The surface this nanobody covers combines several strands with the loops around them, among them a loop bearing phenylalanine, proline and isoleucine and another rich in charged side chains. It belongs to a bacterial ChsH2 C-terminal OB-fold domain-containing protein.

The target sequence, which may be one domain of that protein: MSRRAPHLTHERTYFMSEENAASGPLPVVDFLKLPEGGDPFLEGHKCSSCDAVYLGERKACSKCGARGTIEATKLANTGTLYVYSIVHRSFPGIEVPYVSAIVDLDGGGTVKGNLINVEADPEKIEFGMPVEVVYKDALGRKDREGNSYLSYFFQPRS

The starting nanobody: QVQLVETGGGLVQAGGSLRLSCAASGNISILLLMGWFRQAPGKQRELVAAINDRGDTDYADSVKGRFTISRDNTKGSVYLQMNSLKPEDTAVYYCAAGSLYLLDDLWRYWGRGTQVTVSS

The predicted pose of the binder on its target:
């Protein structure tokens, strides 16, 4: 999907506020899908031959070698925490600490992202803990054209 | 989508200078972090310099004082001025960029690289 660059004077007719309802938030990555009239979701690509799941498109399965078996699939919104790291130092302009995580989604797909709504403390985070995907504004940041962005995060599932 | 294209590599004598340029095209307004990495044969790719959209910079210790990163936010371009070059600086240099919106994948976009060779 290609989105045309936002235009500050583009009057395409709808308002979430009076000034910018025309365009809603943009996704931060290609595999985050924002269907009209539906909820956001993560898209994967599943091999029908061996059930391997990838985030990017593939012509051939990297696991089993089959061709023509890769189909788009909607990834689950739940999973388990595989590994994490608490990042205490990063590039300028990035607030620390934050939790980088790798999550195994139910039904397939291993996805890297940030774990939020948890204290950044190893005594508060357990390997294998149940998590869910949430979709939120991307840290309150806008691009130079004023567009906001929707990102995905993981959080503990209660 | 963003595409990055490096130029300015080449062969230079030790002690000399080169200036690398990286042109970004596509949705360049999302590029809050840009930088340069390098990879010598048989070695891991390493960060050389990074710059954010406010002009704050970070450098590898091995290049501090010799290399300067700069950026033109309007053009979506990033530059690496390399002075006092040493044979150890010989590598393929890669432009990289990303969005601060994904803290777990800060370097999402990469160029194909440009060769820098420093002869002794």

All structures and effects described here come from comparing computed models, and none has been measured. Each trial makes a substitution in the binder and is compared with the reference, the best design up to that point.

What happens when N52V removes a polar group from CDR2? Predicted binding stays about the same. Asn52 hydrogen-bonds to the backbone of target Pro92, whereas valine only grazes that residue and Phe91. Binder Asp58 gains contact with target Phe91, and binder Leu106 loses contact with target Ile94. The hydrogen bond appears dispensable in this setting, and the starting design remains the reference.

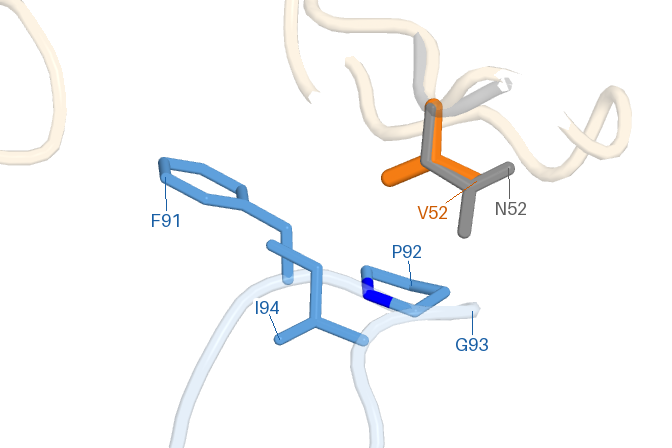
N52V near target Phe91, Pro92 and Ile94, with the old binder laid onto the new pose, the old side chain gray, the new one orange and target residues blue. In every panel, a dashed line is a polar contact in that particular model; the text goes by what most predictions agree on, which may be fewer bonds.

How does the design respond to Y101N in CDR3? The substitution is predicted to leave binding essentially unchanged, so it is not kept. Tyr101 lies against target Val28, Ala138, Arg141 and Tyr149. The shorter asparagine retains Val28 and Ala138 and forms a hydrogen bond to target Ser151, which may offset the lost packing.

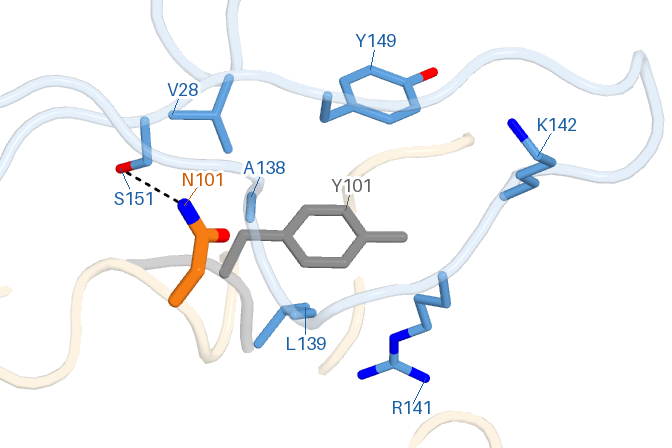
Y101N among target Val28, Ala138, Arg141, Tyr149 and Ser151.

Does R108N, which removes a positive charge from CDR3, make a difference? It makes little difference to predicted binding, and the reference stands. Arg108 rests on target Val29, while asparagine finds no lasting partner, suggesting that this contact contributes little.

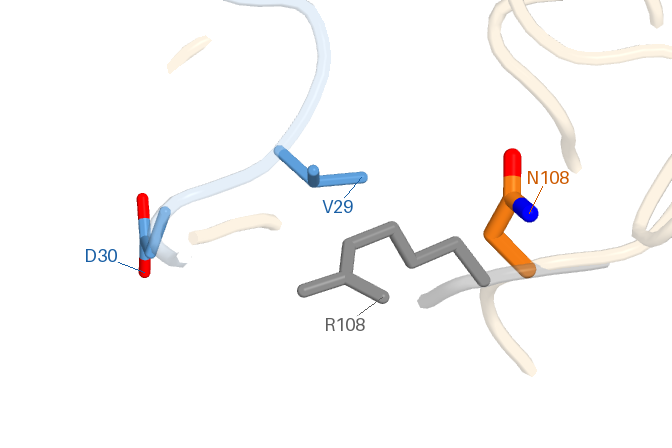
R108N beside target Val29 and Asp30.

What follows from R54L in CDR2? Modelled binding is about level, so arginine stays. Arg54 only brushes target Gly93, and leucine makes no stable contact. Elsewhere, binder Asp104 gains a hydrogen bond to target Asn114, binder Leu103 loses its backbone bond to target Tyr98, and framework Arg71 approaches the like charge of target Arg144. These and other shifts may roughly cancel.

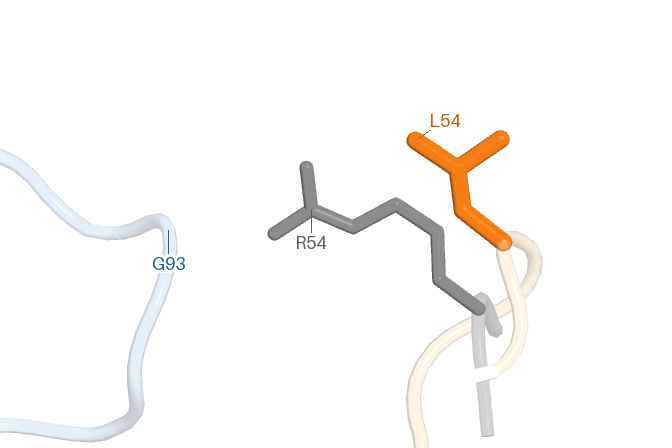
R54L next to target Gly93.

What is the effect of D56I, which trades a CDR2 acid for a hydrophobic side chain? It is predicted to boost binding and becomes the reference. Asp56 lies against target Pro92, whereas isoleucine settles on target Phe91, as do binder Asn52 and Asp58. Covering this aromatic ring plausibly outweighs the losses, which are the Asn52 hydrogen bond and the contacts of binder Leu47 with target Phe91 and binder Leu100 with target Ile94.

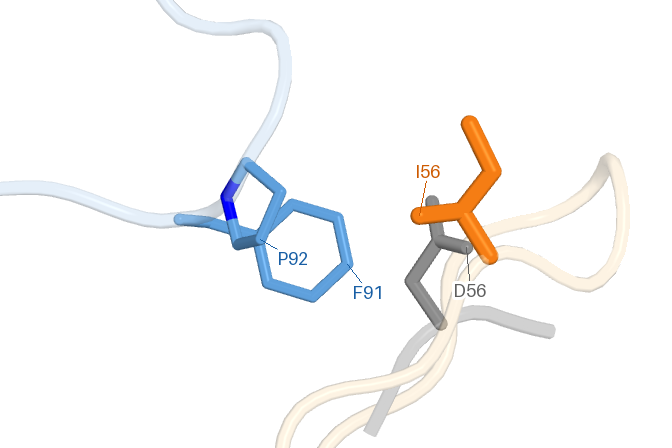
D56I with target Phe91 and Pro92.

With Ile56 in place, how does L106G in CDR3 fare? It is predicted to diminish binding greatly and is discarded. Leu106 sits against target Ile94. Glycine removes that side chain and may loosen the loop, but the variant cannot be placed reliably on the target, so its contacts are unknown.

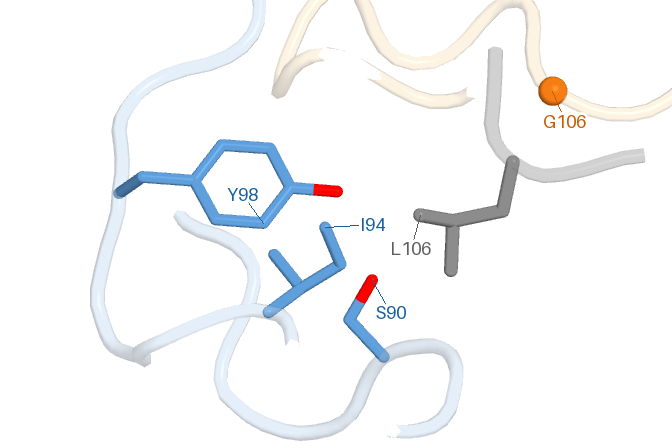
L106G near target Ser90, Ile94 and Tyr98.

What does a small, branched side chain do in Y101V? This substitution is expected to diminish binding, and tyrosine stays. In the current reference, Tyr101 also hydrogen-bonds to the backbone of target Asp143. Valine still touches target Val28, Ala138 and Arg141, but loses that bond and the contact with Tyr149. Unlike the asparagine tried earlier, it has no polar group with which to compensate, which may explain the difference.

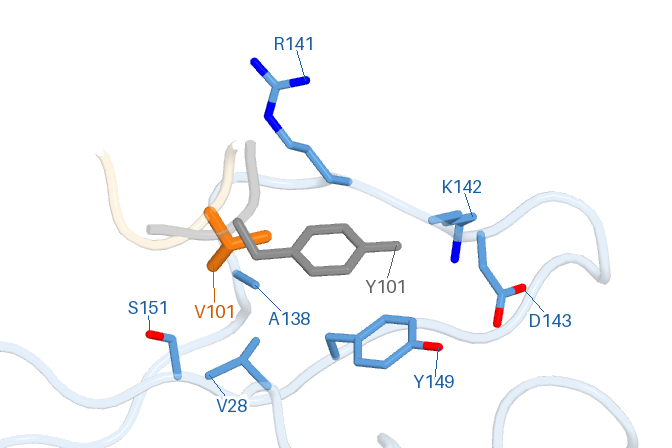
Y101V amid target Val28, Ala138, Arg141, Asp143 and Tyr149.

How does CDR1 respond to S29H? The prediction is diminished binding, so serine is retained. In the reference, Ser29 nestles against target Asp143, Arg144 and Glu145, and its backbone hydrogen-bonds to that of Arg144. Histidine makes only glancing contact with target Asp143 and Tyr149. A small side chain probably lets the two backbones approach each other.

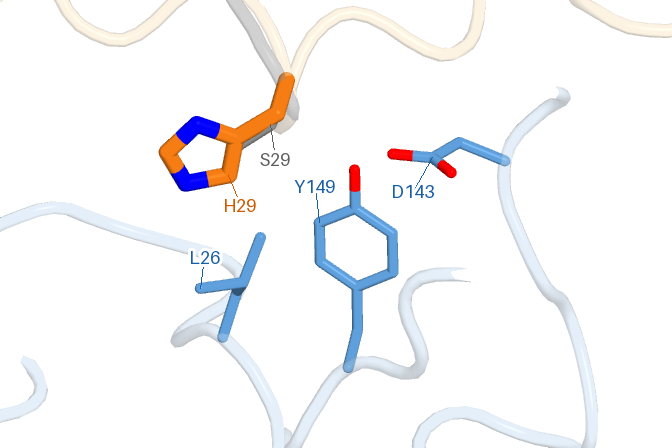
S29H near target Leu26, Asp143 and Tyr149, with the old binder laid onto the new pose.

What comes of Y101M, with its long, flexible side chain? Methionine is predicted to boost binding and joins Ile56 in the reference. It gives up the hydrogen bond to target Asp143 but keeps tyrosine's packing partners and adds target Lys142. Binder Asp104 also gains a backbone hydrogen bond to target Asn114. Methionine seems to offer the reach that valine and asparagine lack, while adapting to the site better than a rigid ring.

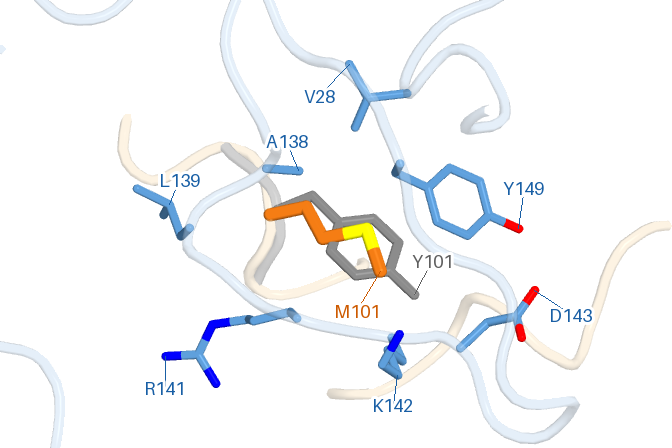
Y101M surrounded by target Val28, Ala138, Arg141, Lys142 and Tyr149.

Does shortening a CDR2 side chain through I51V matter? Predicted binding hardly moves, and the substitution is not carried forward. Both isoleucine and valine merely skim target Phe91, so there is little at the interface to gain or lose.

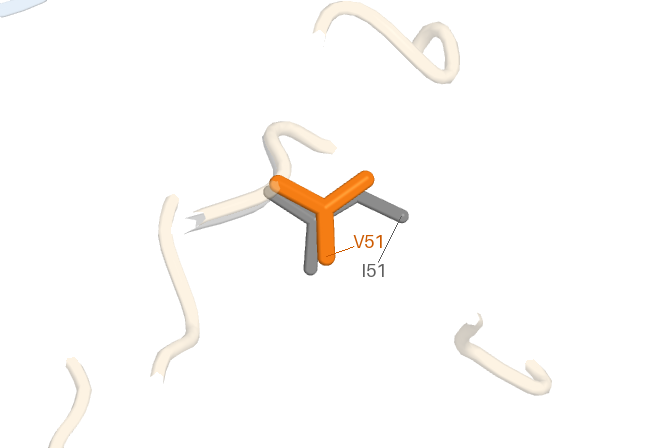
I51V, with no target residue close enough to be drawn.

What happens when D104V removes a negative charge from CDR3? Binding is predicted to get a boost, and the reference now carries D56I/Y101M/D104V. Asp104 lies on the target strands at Ser100, Lys112, Gly113 and Asn114, hydrogen-bonding to all but Ser100. Valine covers the same residues without those bonds. Nearby, binder Leu102 gains contact with target Tyr152, while it and Met101 let go of target Val28. Burying a carboxylate strips away its water, and that cost may have exceeded what the hydrogen bonds repaid.

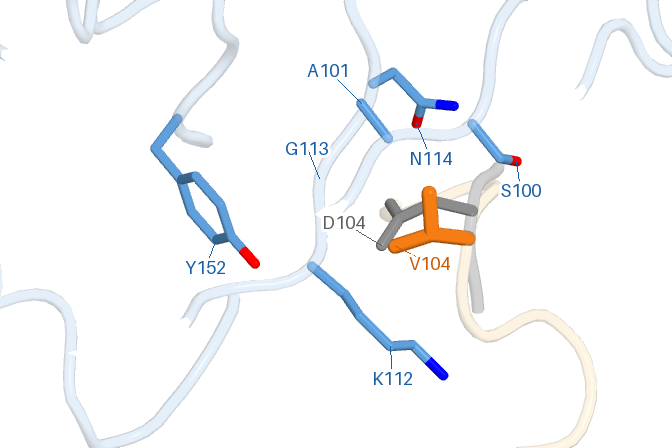
D104V against target Ser100, Lys112, Gly113, Asn114 and Tyr152.

How does an aromatic ring in CDR3 perform in L100F? It is predicted to diminish binding, so leucine stays. Leu100 touches target Arg141 and hydrogen-bonds to it through the binder backbone. Phenylalanine preserves both interactions and also reaches target Phe91 and Ile94. The contacts therefore do not explain the decline.

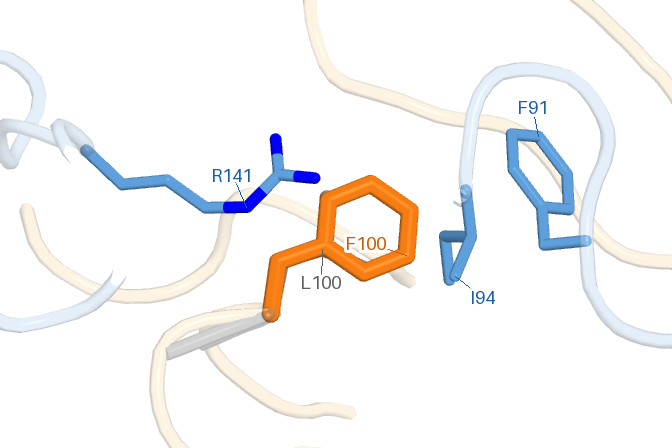
L100F with target Phe91, Ile94 and Arg141.

And what of the same exchange further along the loop, L103F? It is predicted to diminish binding sharply and is set aside. Like leucine, phenylalanine contacts target Ile94, Tyr98 and Leu139 and makes a backbone hydrogen bond to Asn114. Binder Ile56, however, loses target Phe91, while binder Asp53 meets target Arg144. The larger ring may shift how the nanobody sits, though these changes only partly account for so large a drop.

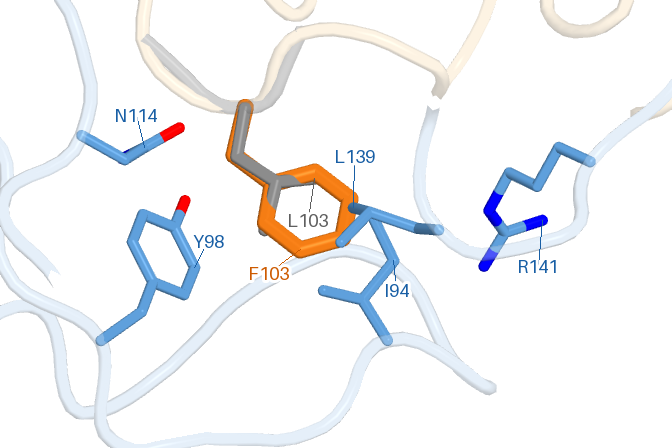
L103F among target Ile94, Tyr98, Asn114 and Leu139.

What does added bulk do in L106W? Tryptophan diminishes predicted binding, leaving the reference as it is. It leans on target Phe91 in place of leucine's partner, Ile94, and binder Val104 loses its packing against target Asn114. The large ring apparently cannot occupy leucine's place and may disturb the neighbouring part of CDR3.

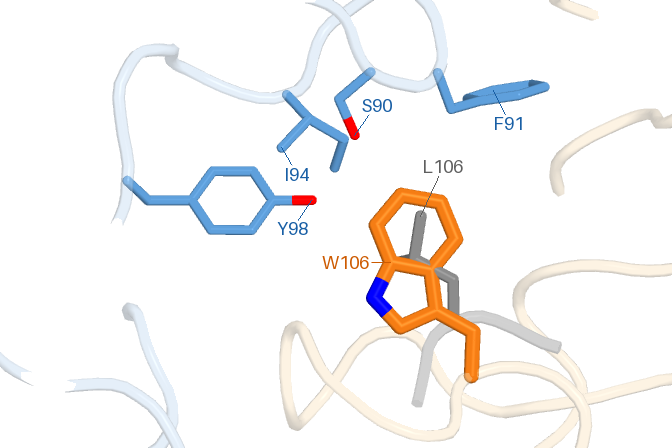
L106W beside target Ser90, Phe91, Ile94 and Tyr98.

What results when S99E places an acid in CDR3? Binding is predicted to diminish markedly, and serine is kept. Ser99 lightly touches target Arg141, but glutamate forms no salt bridge with it, nor any other steady contact with the target. Binder Arg108 gains a hydrogen bond to the backbone of target Val28. The contacts leave the loss unexplained, although an unpaired charge near the interface could be costly.

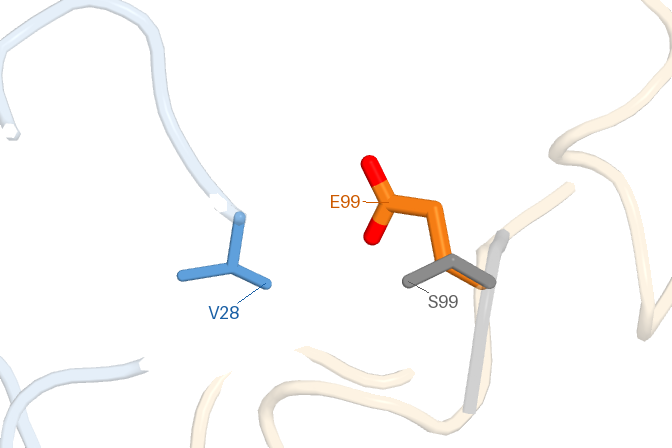
S99E with target Val28.

How does a polar ring fare in L106H? Histidine is predicted to diminish binding severely and is not adopted. It trades target Ile94 for contact with Phe91 and a hydrogen bond to Tyr98. Binder Ala50, Asn52 and Ile56 all come away from target Phe91, although binder Leu47 moves onto it. Together with glycine and tryptophan, this suggests that position 106 suits a medium-sized aliphatic side chain.

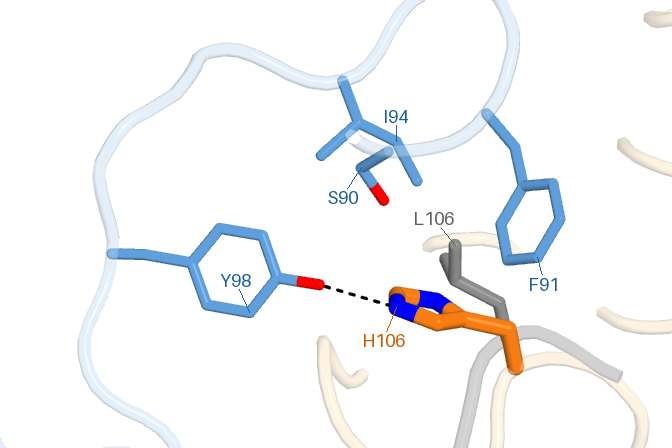
L106H near target Ser90, Phe91, Ile94 and Tyr98.

The best design overall carries D56I/Y101M/D104V. This combination is predicted to boost binding greatly over the starting nanobody, with moderate confidence in the modelled interface.

Its sequence: QVQLVETGGGLVQAGGSLRLSCAASGNISILLLMGWFRQAPGKQRELVAAINDRGITDYADSVKGRFTISRDNTKGSVYLQMNSLKPEDTAVYYCAAGSLMLLVDLWRYWGRGTQVTVSS

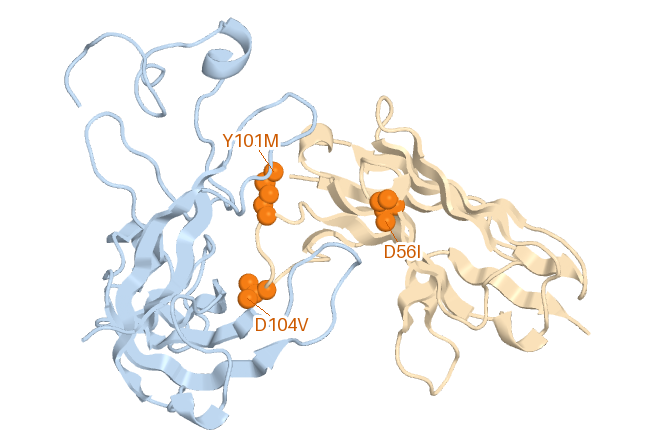
The whole final complex, with the target pale blue, the binder pale orange and the side chains of D56I/Y101M/D104V as orange spheres.

For this target, the predictions favor a largely hydrophobic CDR3 whose side chains are matched in size to their sites. Binder positions 100 to 104 carry much of the interface. The preferred residues are leucine at 100 against target Arg141, flexible methionine at 101 reaching target Ala138, Lys142 and Tyr149, leucine at 103 among target Ile94, Tyr98 and Leu139, and uncharged valine at 104 on the strands. Binder Leu106 adds contact with target Ile94. In CDR2, a hydrophobic residue at 56 helps its neighbours cover target Phe91, and in CDR1 a small serine at 29 fits against the target loop around Arg144.

Binder positions 51, 52, 54 and 108 are indifferent to the substitutions tried. The predictions argue against phenylalanine at binder positions 100 and 103, glycine or a ring at 106, valine at 101, histidine at 29 and glutamate at 99. Extra contacts or hydrogen bonds alone do not ensure better predicted binding, and the fit of each side chain appears to matter more.